How does an antibody hold a surface where acidic side chains lie next to aromatic rings, and where loops leave their backbone exposed? Charged and polar groups give up water when they are covered, so they need suitable partners, while the rings need something that fits their shape. That is the problem posed by this site on the mini-circle protein from Kribbella.

Here is the target sequence, which may be one domain of the protein: MTFSRERPPFVADERTQLVGWLNQQRALVRFKCEGLAAEDERRVVLPTSPLMTMSGLVYHLRWVEHCWFEVLFLNGSAAANPQFDESLPEDADMMAPDVPLKQLLDEFEAQCERSNEIIAAHSLDETGTHPEFRSAQATLRWMILHMIEETARHVGHLDTIRELLDGEKGYY

And here is the antibody Fv we start from: VH: QVQLQQSGPELVRPGASVKISCKASGYTFIDYGMNWVKQRPGQGLEWIGWIHPKYDETKYNEKFKGKATLTVDKSSSTAFMQLSSLTSEDSAVYFCATSANDALMYWGQGTTVTVSS VL: DIVMTQAAFSNPVTLGTSASISCRSSKSVLNKFGDDAGYWYLQRPGQSPQLLIYRVSERASGVPDRFSGSGSGTDFALRISRVEAEDVGVYYCGQHRAFRSTFGTGTKLELK

The two are predicted to dock like this:
Amino acid sequence: MTFSRERPPFVADERTQLVGWLNQQRALVRFKCEGLAAEDERRVVLPTSPLMTMSGLVYHLRWVEHCWFEVLFLNGSAAANPQFDESLPEDADMMAPDVPLKQLLDEFEAQCERSNEIIAAHSLDETGTHPEFRSAQATLRWMILHMIEETARHVGHLDTIRELLDGEKGYY
Amino acid sequence: QVQLQQSGPELVRPGASVKISCKASGYTFIDYGMNWVKQRPGQGLEWIGWIHPKYDETKYNEKFKGKATLTVDKSSSTAFMQLSSLTSEDSAVYFCATSANDALMYWGQGTTVTVSS
Amino acid sequence: DIVMTQAAFSNPVTLGTSASISCRSSKSVLNKFGDDAGYWYLQRPGQSPQLLIYRVSERASGVPDRFSGSGSGTDFALRISRVEAEDVGVYYCGQHRAFRSTFGTGTKLELK
Repeated sequence: MTFSRERPPFVADERTQLVGWLNQQRALVRFKCEGLAAEDERRVVLPTSPLMTMSGLVYHLRWVEHCWFEVLFLNGSAAANPQFDESLPEDADMMAPDVPLKQLLDEFEAQCERSNEIIAAHSLDETGTHPEFRSAQATLRWMILHMIEETARHVGHLDTIRELLDGEKGYY
Repeated sequence: QVQLQQSGPELVRPGASVKISCKASGYTFIDYGMNWVKQRPGQGLEWIGWIHPKYDETKYNEKFKGKATLTVDKSSSTAFMQLSSLTSEDSAVYFCATSANDALMYWGQGTTVTVSS
Repeated sequence: DIVMTQAAFSNPVTLGTSASISCRSSKSVLNKFGDDAGYWYLQRPGQSPQLLIYRVSERASGVPDRFSGSGSGTDFALRISRVEAEDVGVYYCGQHRAFRSTFGTGTKLELK
């Protein structure tokens, strides 16, 4: 499913505005990756942050989505999420596999569709159900707001990295 | 009231296997991870592994891979640990414990396993 | 794996005075979601471990307020104000990040 880059209406109910803003930021993730040369997808251009690549950020965002909406909110399986595997390096969720960026984008968007199904099925006032983590006590509303913030901050990183790679500057 | 009731003491021969149980009550069994902890006489606590009953997902301390096998029976709210190829080093008290709030919250009474010829 | 280090013995204490037990982790017990995953247990002779403190500083239900936990980075401590005879035993620190636990080796609290 393709997410819209359009902002939500200025006047709408809270759910429409929250989901609209989140979807808009999700759409920007693919938008910033469009037209990128294959050799640039994993290229390091921030010398002090070698894992912060275009592919690394897309991979990371998939797992942050999964963490909040599936693991923390639903008490869902954590087995596939590198954030929950202590046998892996601390930053394993930034260590994108050596696959085309298109595949990482498709996987990110599949997760976002699953996240939207979860969001649609529950009240914004419901809290997460995972018994281990304090963060699971957050409301669904809080988790959506956090995911808007998380996605927007990393879209800003994608903007900067993209400009350094090939000069592309558009951000809307 | 949360309770974890473990099976009774086991006396076993070297090379054999043993399976000990931990029956849970007072909470929704499938929603909480179950952990197993080893304590040899006069020694400290050693984490063996964890199982999520809902998904049968496991994590093991590397020391116990191949030694311990964690399973559950959802219908009886019972967790199991099988220890294989027993040696004298496996003589210990074994605890089950549920995890919540970033800790092992509720503990069973312990099961003593004695390996002797 | 995160290694938890604690001394084998505390200095012997007089009933009614305070005691402090230290623990150091090989890396932070703060997980990436901001949860502190450190804990303290008391094991009395012949008994199962009893949870005293979770999330570094939160007292478990039914634990007297003379027990308190604190920590900064990789260093944490358990403080017992007004030690009572029932507080004798072995104190274990530990962590439970991402569904895995490691324990310290235990610190024995002794009375003078």

All the structures here are models, so every effect on binding is a prediction, with no measurement behind it. Numbering runs sequentially along each chain, without an antibody scheme. I label antibody residues heavy or light, and all others belong to the target. Each trial makes one mutation in the template, meaning the best design so far.

We begin in the first heavy-chain loop, with asparagine in place of heavy Asp31. Predicted binding is unchanged. This residue hydrogen bonds to the target's Asn75 through its own backbone, and asparagine does the same. The side-chain charge seems to matter little, and we keep the starting design.

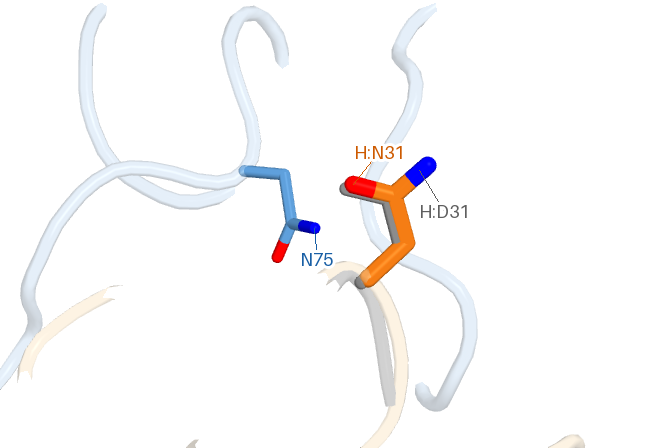
Asparagine in place of heavy Asp31, near Asn75, with the old side chain in gray, the new one in orange and target residues in blue. Throughout, dashed lines are the polar contacts of just the one model drawn; a bond that most other predictions lack is treated as absent in the text.

Now the same exchange in the third heavy-chain loop: asparagine in place of heavy Asp102. This is a predicted gain. The aspartate makes a backbone-to-backbone hydrogen bond with Glu132, but also brings its negative charge close to that glutamate. Asparagine keeps the bond and removes the charge, though heavy Lys59 loses its bond to the Phe84 backbone. Relief of repulsion is the likely explanation, with one caution: the close approach of the two acids also vanishes in the previous trial's model, to no benefit. This design becomes the template.

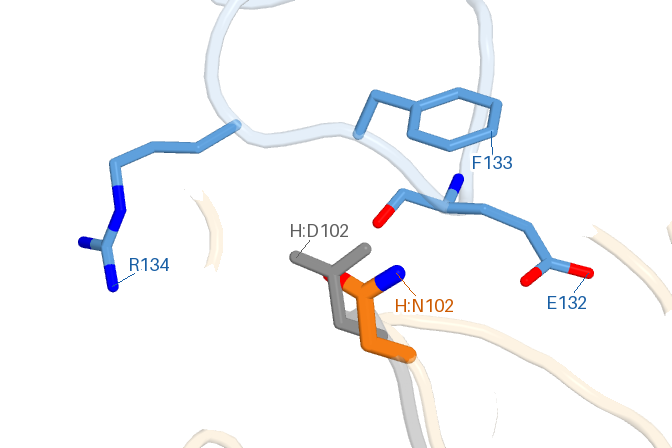
Asparagine in place of heavy Asp102, with Glu132, Phe133 and Arg134.

Over in the first light-chain loop, we try asparagine in place of light Lys32. The design scores level with the template. Lysine lies against Gln83, hydrogen bonds to the Glu90 backbone and forms a salt bridge with Asp93, whereas asparagine only grazes Glu90. Perhaps water competes so well for these polar groups that the contacts are worth little overall. The lysine stays.

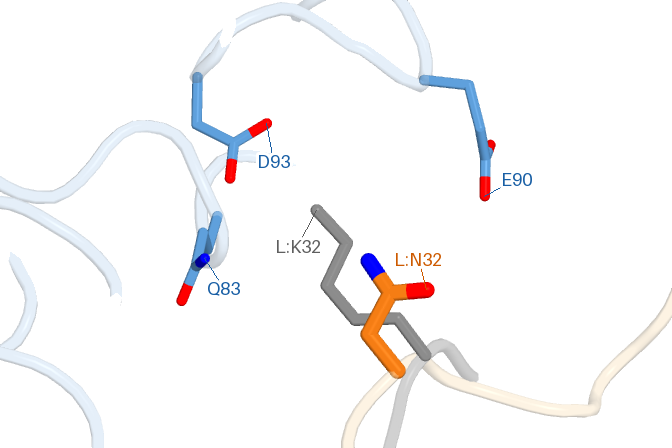
Asparagine in place of light Lys32, with Gln83, Glu90 and Asp93.

Next door, we put tryptophan in place of light Phe33, and predicted binding holds steady. Both rings rest against Cys67, Phe84 and Phe133, and both residues bond to Ser135 through their backbone. Tryptophan also reaches Gln83, while the neighboring light Lys32 loses its salt bridge to Asp93. There is apparently room for a larger ring but no net reward, so the template stands.

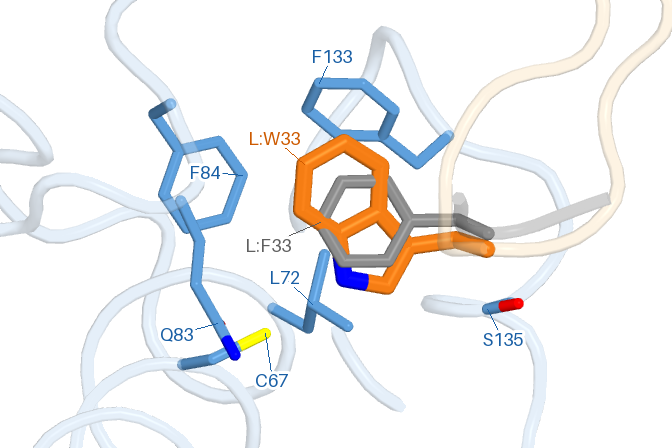
Tryptophan in place of light Phe33, with Cys67, Leu72, Gln83, Phe84, Phe133 and Ser135.

What about arginine in place of light Lys32? There is no predicted gain or loss. Arginine reproduces the lysine's contacts with Gln83, Glu90 and Asp93. Since a short neutral residue and either long cation score alike, this position looks permissive, and we leave it alone.

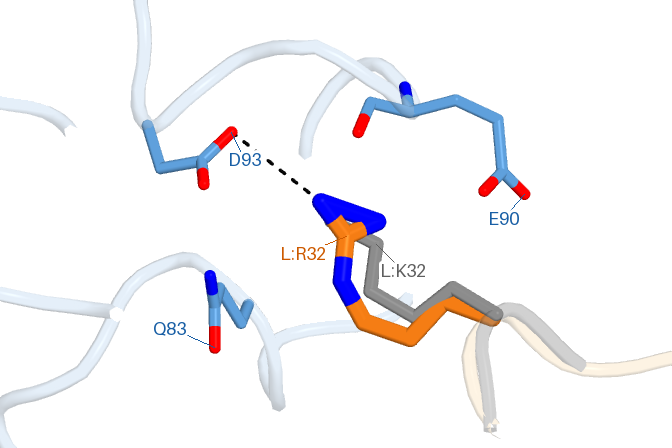
Arginine in place of light Lys32, with Gln83, Glu90 and Asp93.

With glycine in place of heavy Ala100, the modelled interface fares about the same. The alanine methyl group sits against Pro131, and glycine merely brushes Pro131 and Glu132. That small nonpolar contact seems dispensable, but removing it earns nothing, and alanine remains.

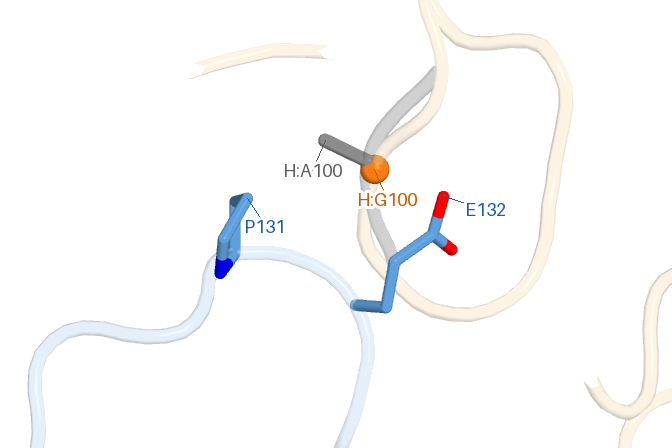
Glycine in place of heavy Ala100, with Pro131 and Glu132.

One residue back, asparagine in place of heavy Ser99 makes predicted binding weaker. Serine hydrogen bonds to Glu132. Asparagine does so too, and also presses against the glutamate, while light Phe99 loses contact with it. The larger amide may crowd a spot that suits a small hydroxyl, although the contacts alone do not settle this. We keep serine.

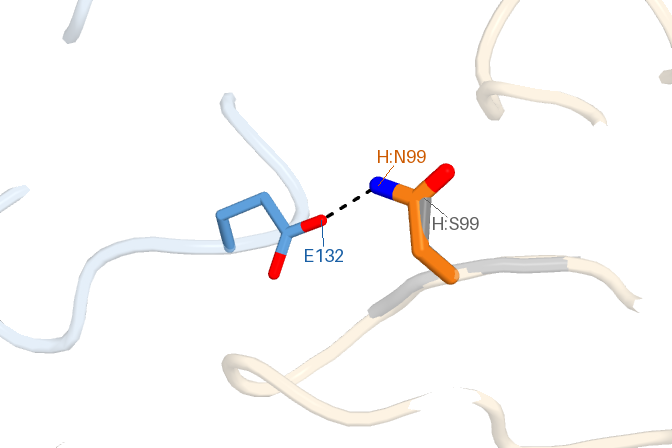
Asparagine in place of heavy Ser99, with Glu132.

In the second heavy-chain loop, we try lysine in place of heavy His52. The modelled interface improves. Histidine hardly reaches Asn75, whereas lysine, with a donor at the end of a long flexible chain, hydrogen bonds to it. Nearby, heavy Lys54 gains bonds to the backbone of Leu74 and Asn75. Some contacts go, including the salt bridge from light Arg97 to Glu86, but a better hold around Asn75 plausibly outweighs them. The new template carries heavy Lys52 along with heavy Asn102.

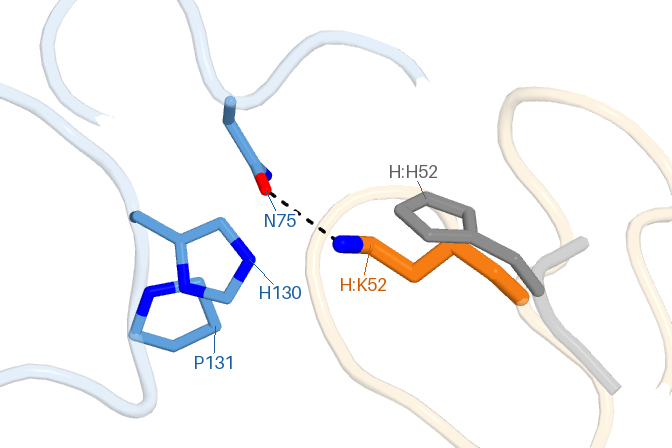
Lysine in place of heavy His52, with Asn75, His130 and Pro131.

We move to the third light-chain loop, with serine in place of light Phe99. This scores below the template. The phenylalanine nestles against Ala78, Phe84 and Phe133, and its backbone bonds to Glu86. Serine makes no lasting contact with the target. A small polar side chain presumably cannot cover this nonpolar patch, so the ring is retained.

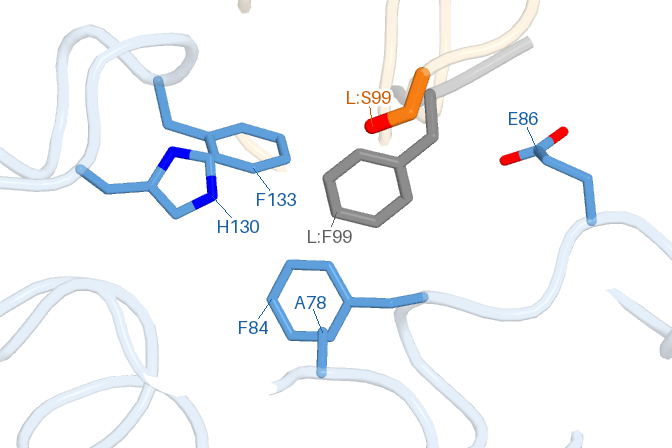
Serine in place of light Phe99, with Ala78, Phe84, Glu86, His130 and Phe133.

Glutamate in place of light Asp36 leaves predicted binding where it was. Neither acid holds a steady contact with the target, so the extra methylene has little to act on. The template is unaltered.

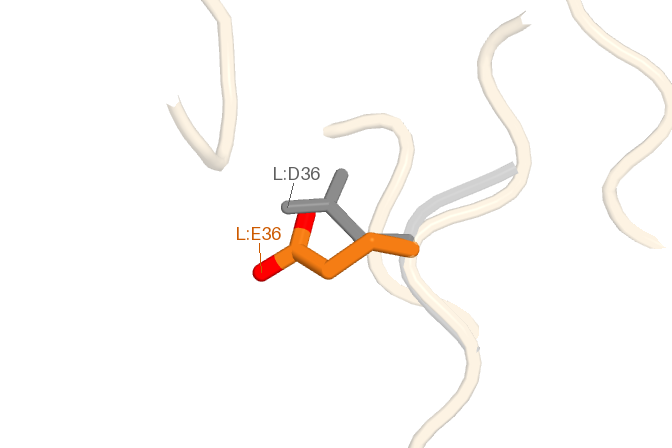
Glutamate in place of light Asp36, with no target residue close enough to be drawn.

In the second light-chain loop comes asparagine in place of light Arg55. Predicted binding is essentially unchanged. Arginine hydrogen bonds to the Glu132 backbone and lies against Arg134, putting positive charges close together. Asparagine still touches Arg134 but sheds both the like charge and the bond, and the two effects may cancel. Removing a repulsion does not automatically pay, and arginine stays.

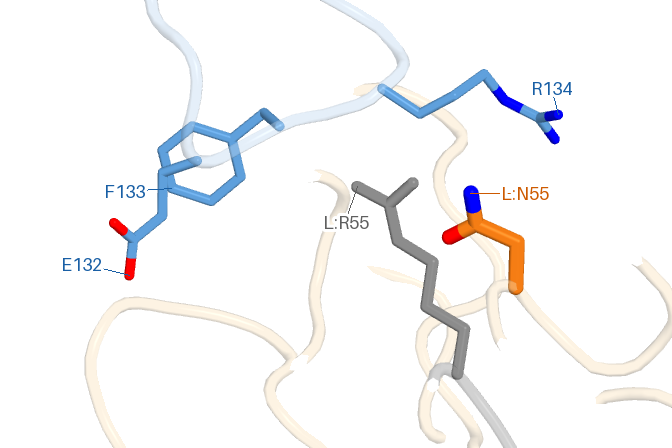
Asparagine in place of light Arg55, with Glu132, Phe133 and Arg134.

Now consider tyrosine in place of light His96. Predicted binding is stronger. Histidine already hydrogen bonds to Glu132, and tyrosine both bonds to that residue and fits snugly against it. Elsewhere, the backbone of heavy Gly33 gains a bond to Glu132, heavy Lys52 reaches His130, and heavy Lys59 regains the Phe84 backbone, while a few other bonds lapse. My reading is that the longer side chain, whose hydroxyl is a good partner for a carboxylate, helps seat the glutamate between the two chains. Light Tyr96 joins the template.

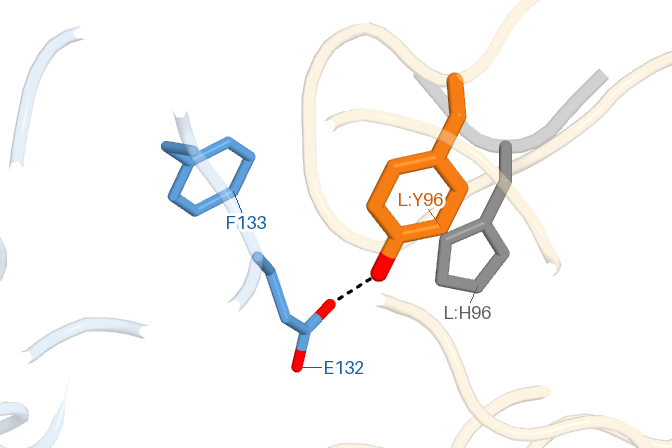
Tyrosine in place of light His96, with Glu132 and Phe133.

With serine in place of light Phe33, we see a predicted loss. In the current template, the ring touches Cys67, Trp68, Leu72, Phe84 and Phe133, and the backbone bonds to Ser135. Serine keeps only the contact with Phe133. Taken with the tolerated tryptophan, this suggests that the position needs a large hydrophobic side chain, with some freedom in its shape. We hold on to phenylalanine.

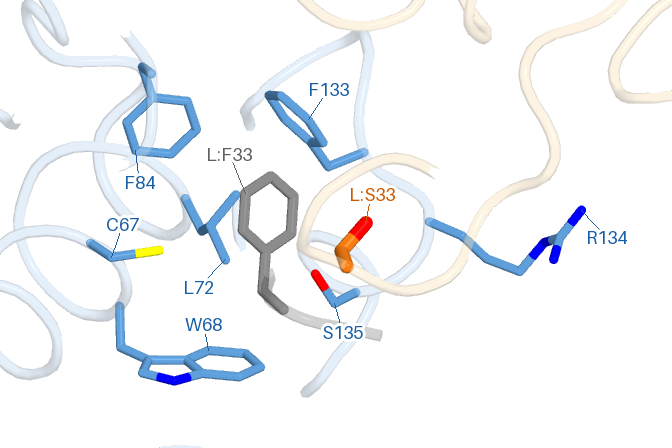
Serine in place of light Phe33, with Cys67, Trp68, Leu72, Phe84, Phe133, Arg134 and Ser135.

Then we put serine in place of heavy Tyr55, and the modelled interface deteriorates sharply. Tyrosine lies along Gly76 and Ser77 and hydrogen bonds to the Asn75 backbone. Serine has a hydroxyl too, but only skims Ser77. Heavy Lys54 and heavy Glu57 find new bonds to the target's backbone, while contacts with His130 and Glu132 are lost. The tyrosine probably supplies both reach and a flat surface for this stretch of loop, and it stays.

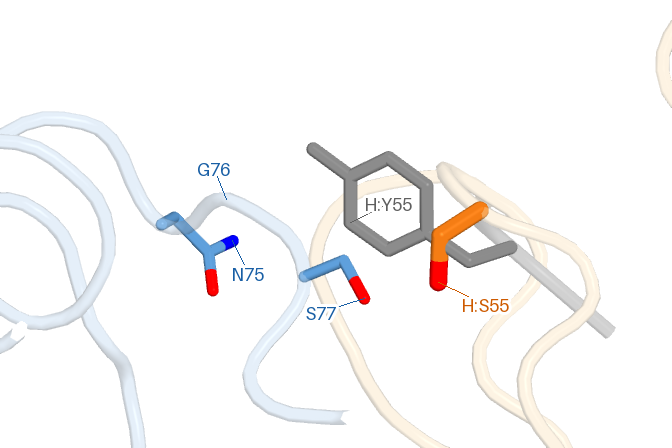
Serine in place of heavy Tyr55, with Asn75, Gly76 and Ser77.

With tyrosine in place of light Arg100, predicted binding is reduced. Arginine rests against Glu86, whereas tyrosine finds no stable partner. Heavy Tyr55 also loses its bond to the Asn75 backbone, and other heavy-chain bonds shift. No salt bridge is modelled for this arginine, but its flexibility and positive charge may suit an acidic neighbor better than a rigid neutral ring does. We keep arginine.

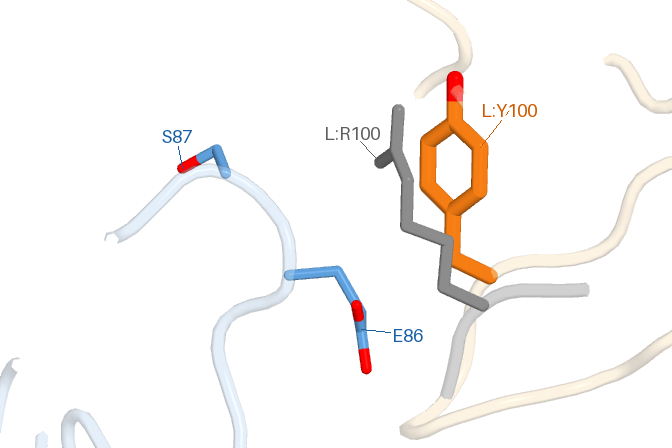
Tyrosine in place of light Arg100, with Glu86 and Ser87.

The best design overall therefore carries three mutations: asparagine in place of heavy Asp102, lysine in place of heavy His52, and tyrosine in place of light His96. It scores far above the starting design, and its interface is modelled with confidence.

Its sequence is: VH: QVQLQQSGPELVRPGASVKISCKASGYTFIDYGMNWVKQRPGQGLEWIGWIKPKYDETKYNEKFKGKATLTVDKSSSTAFMQLSSLTSEDSAVYFCATSANNALMYWGQGTTVTVSS VL: DIVMTQAAFSNPVTLGTSASISCRSSKSVLNKFGDDAGYWYLQRPGQSPQLLIYRVSERASGVPDRFSGSGSGTDFALRISRVEAEDVGVYYCGQYRAFRSTFGTGTKLELK

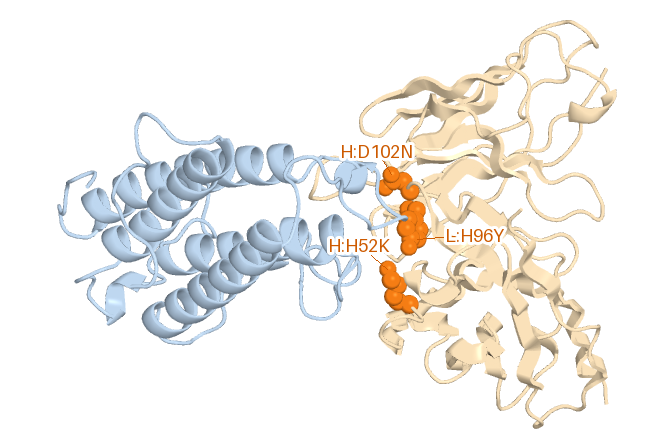
The whole final complex, with the target in pale blue, the antibody in pale orange and the side chains that differ from the start as orange spheres.

So what does this target want? The predictions favor neutral hydrogen-bonding partners around Glu132: a small serine at heavy 99, tyrosine at light 96, and asparagine at heavy 102. Around Asn75, they favor a long donor at heavy 52 and tyrosine at heavy 55, whose replacement brings the largest predicted loss. The patch around Phe84 and Phe133 is best served by aromatic rings at light 33 and light 99, and arginine is preferred to tyrosine at light 100, beside Glu86. Heavy 31 and 100 and light 32, 36 and 55 tolerate the mutations tried. What the models advise against is an acid at heavy 102, extra bulk at heavy 99, and trimming the interface rings down to serine.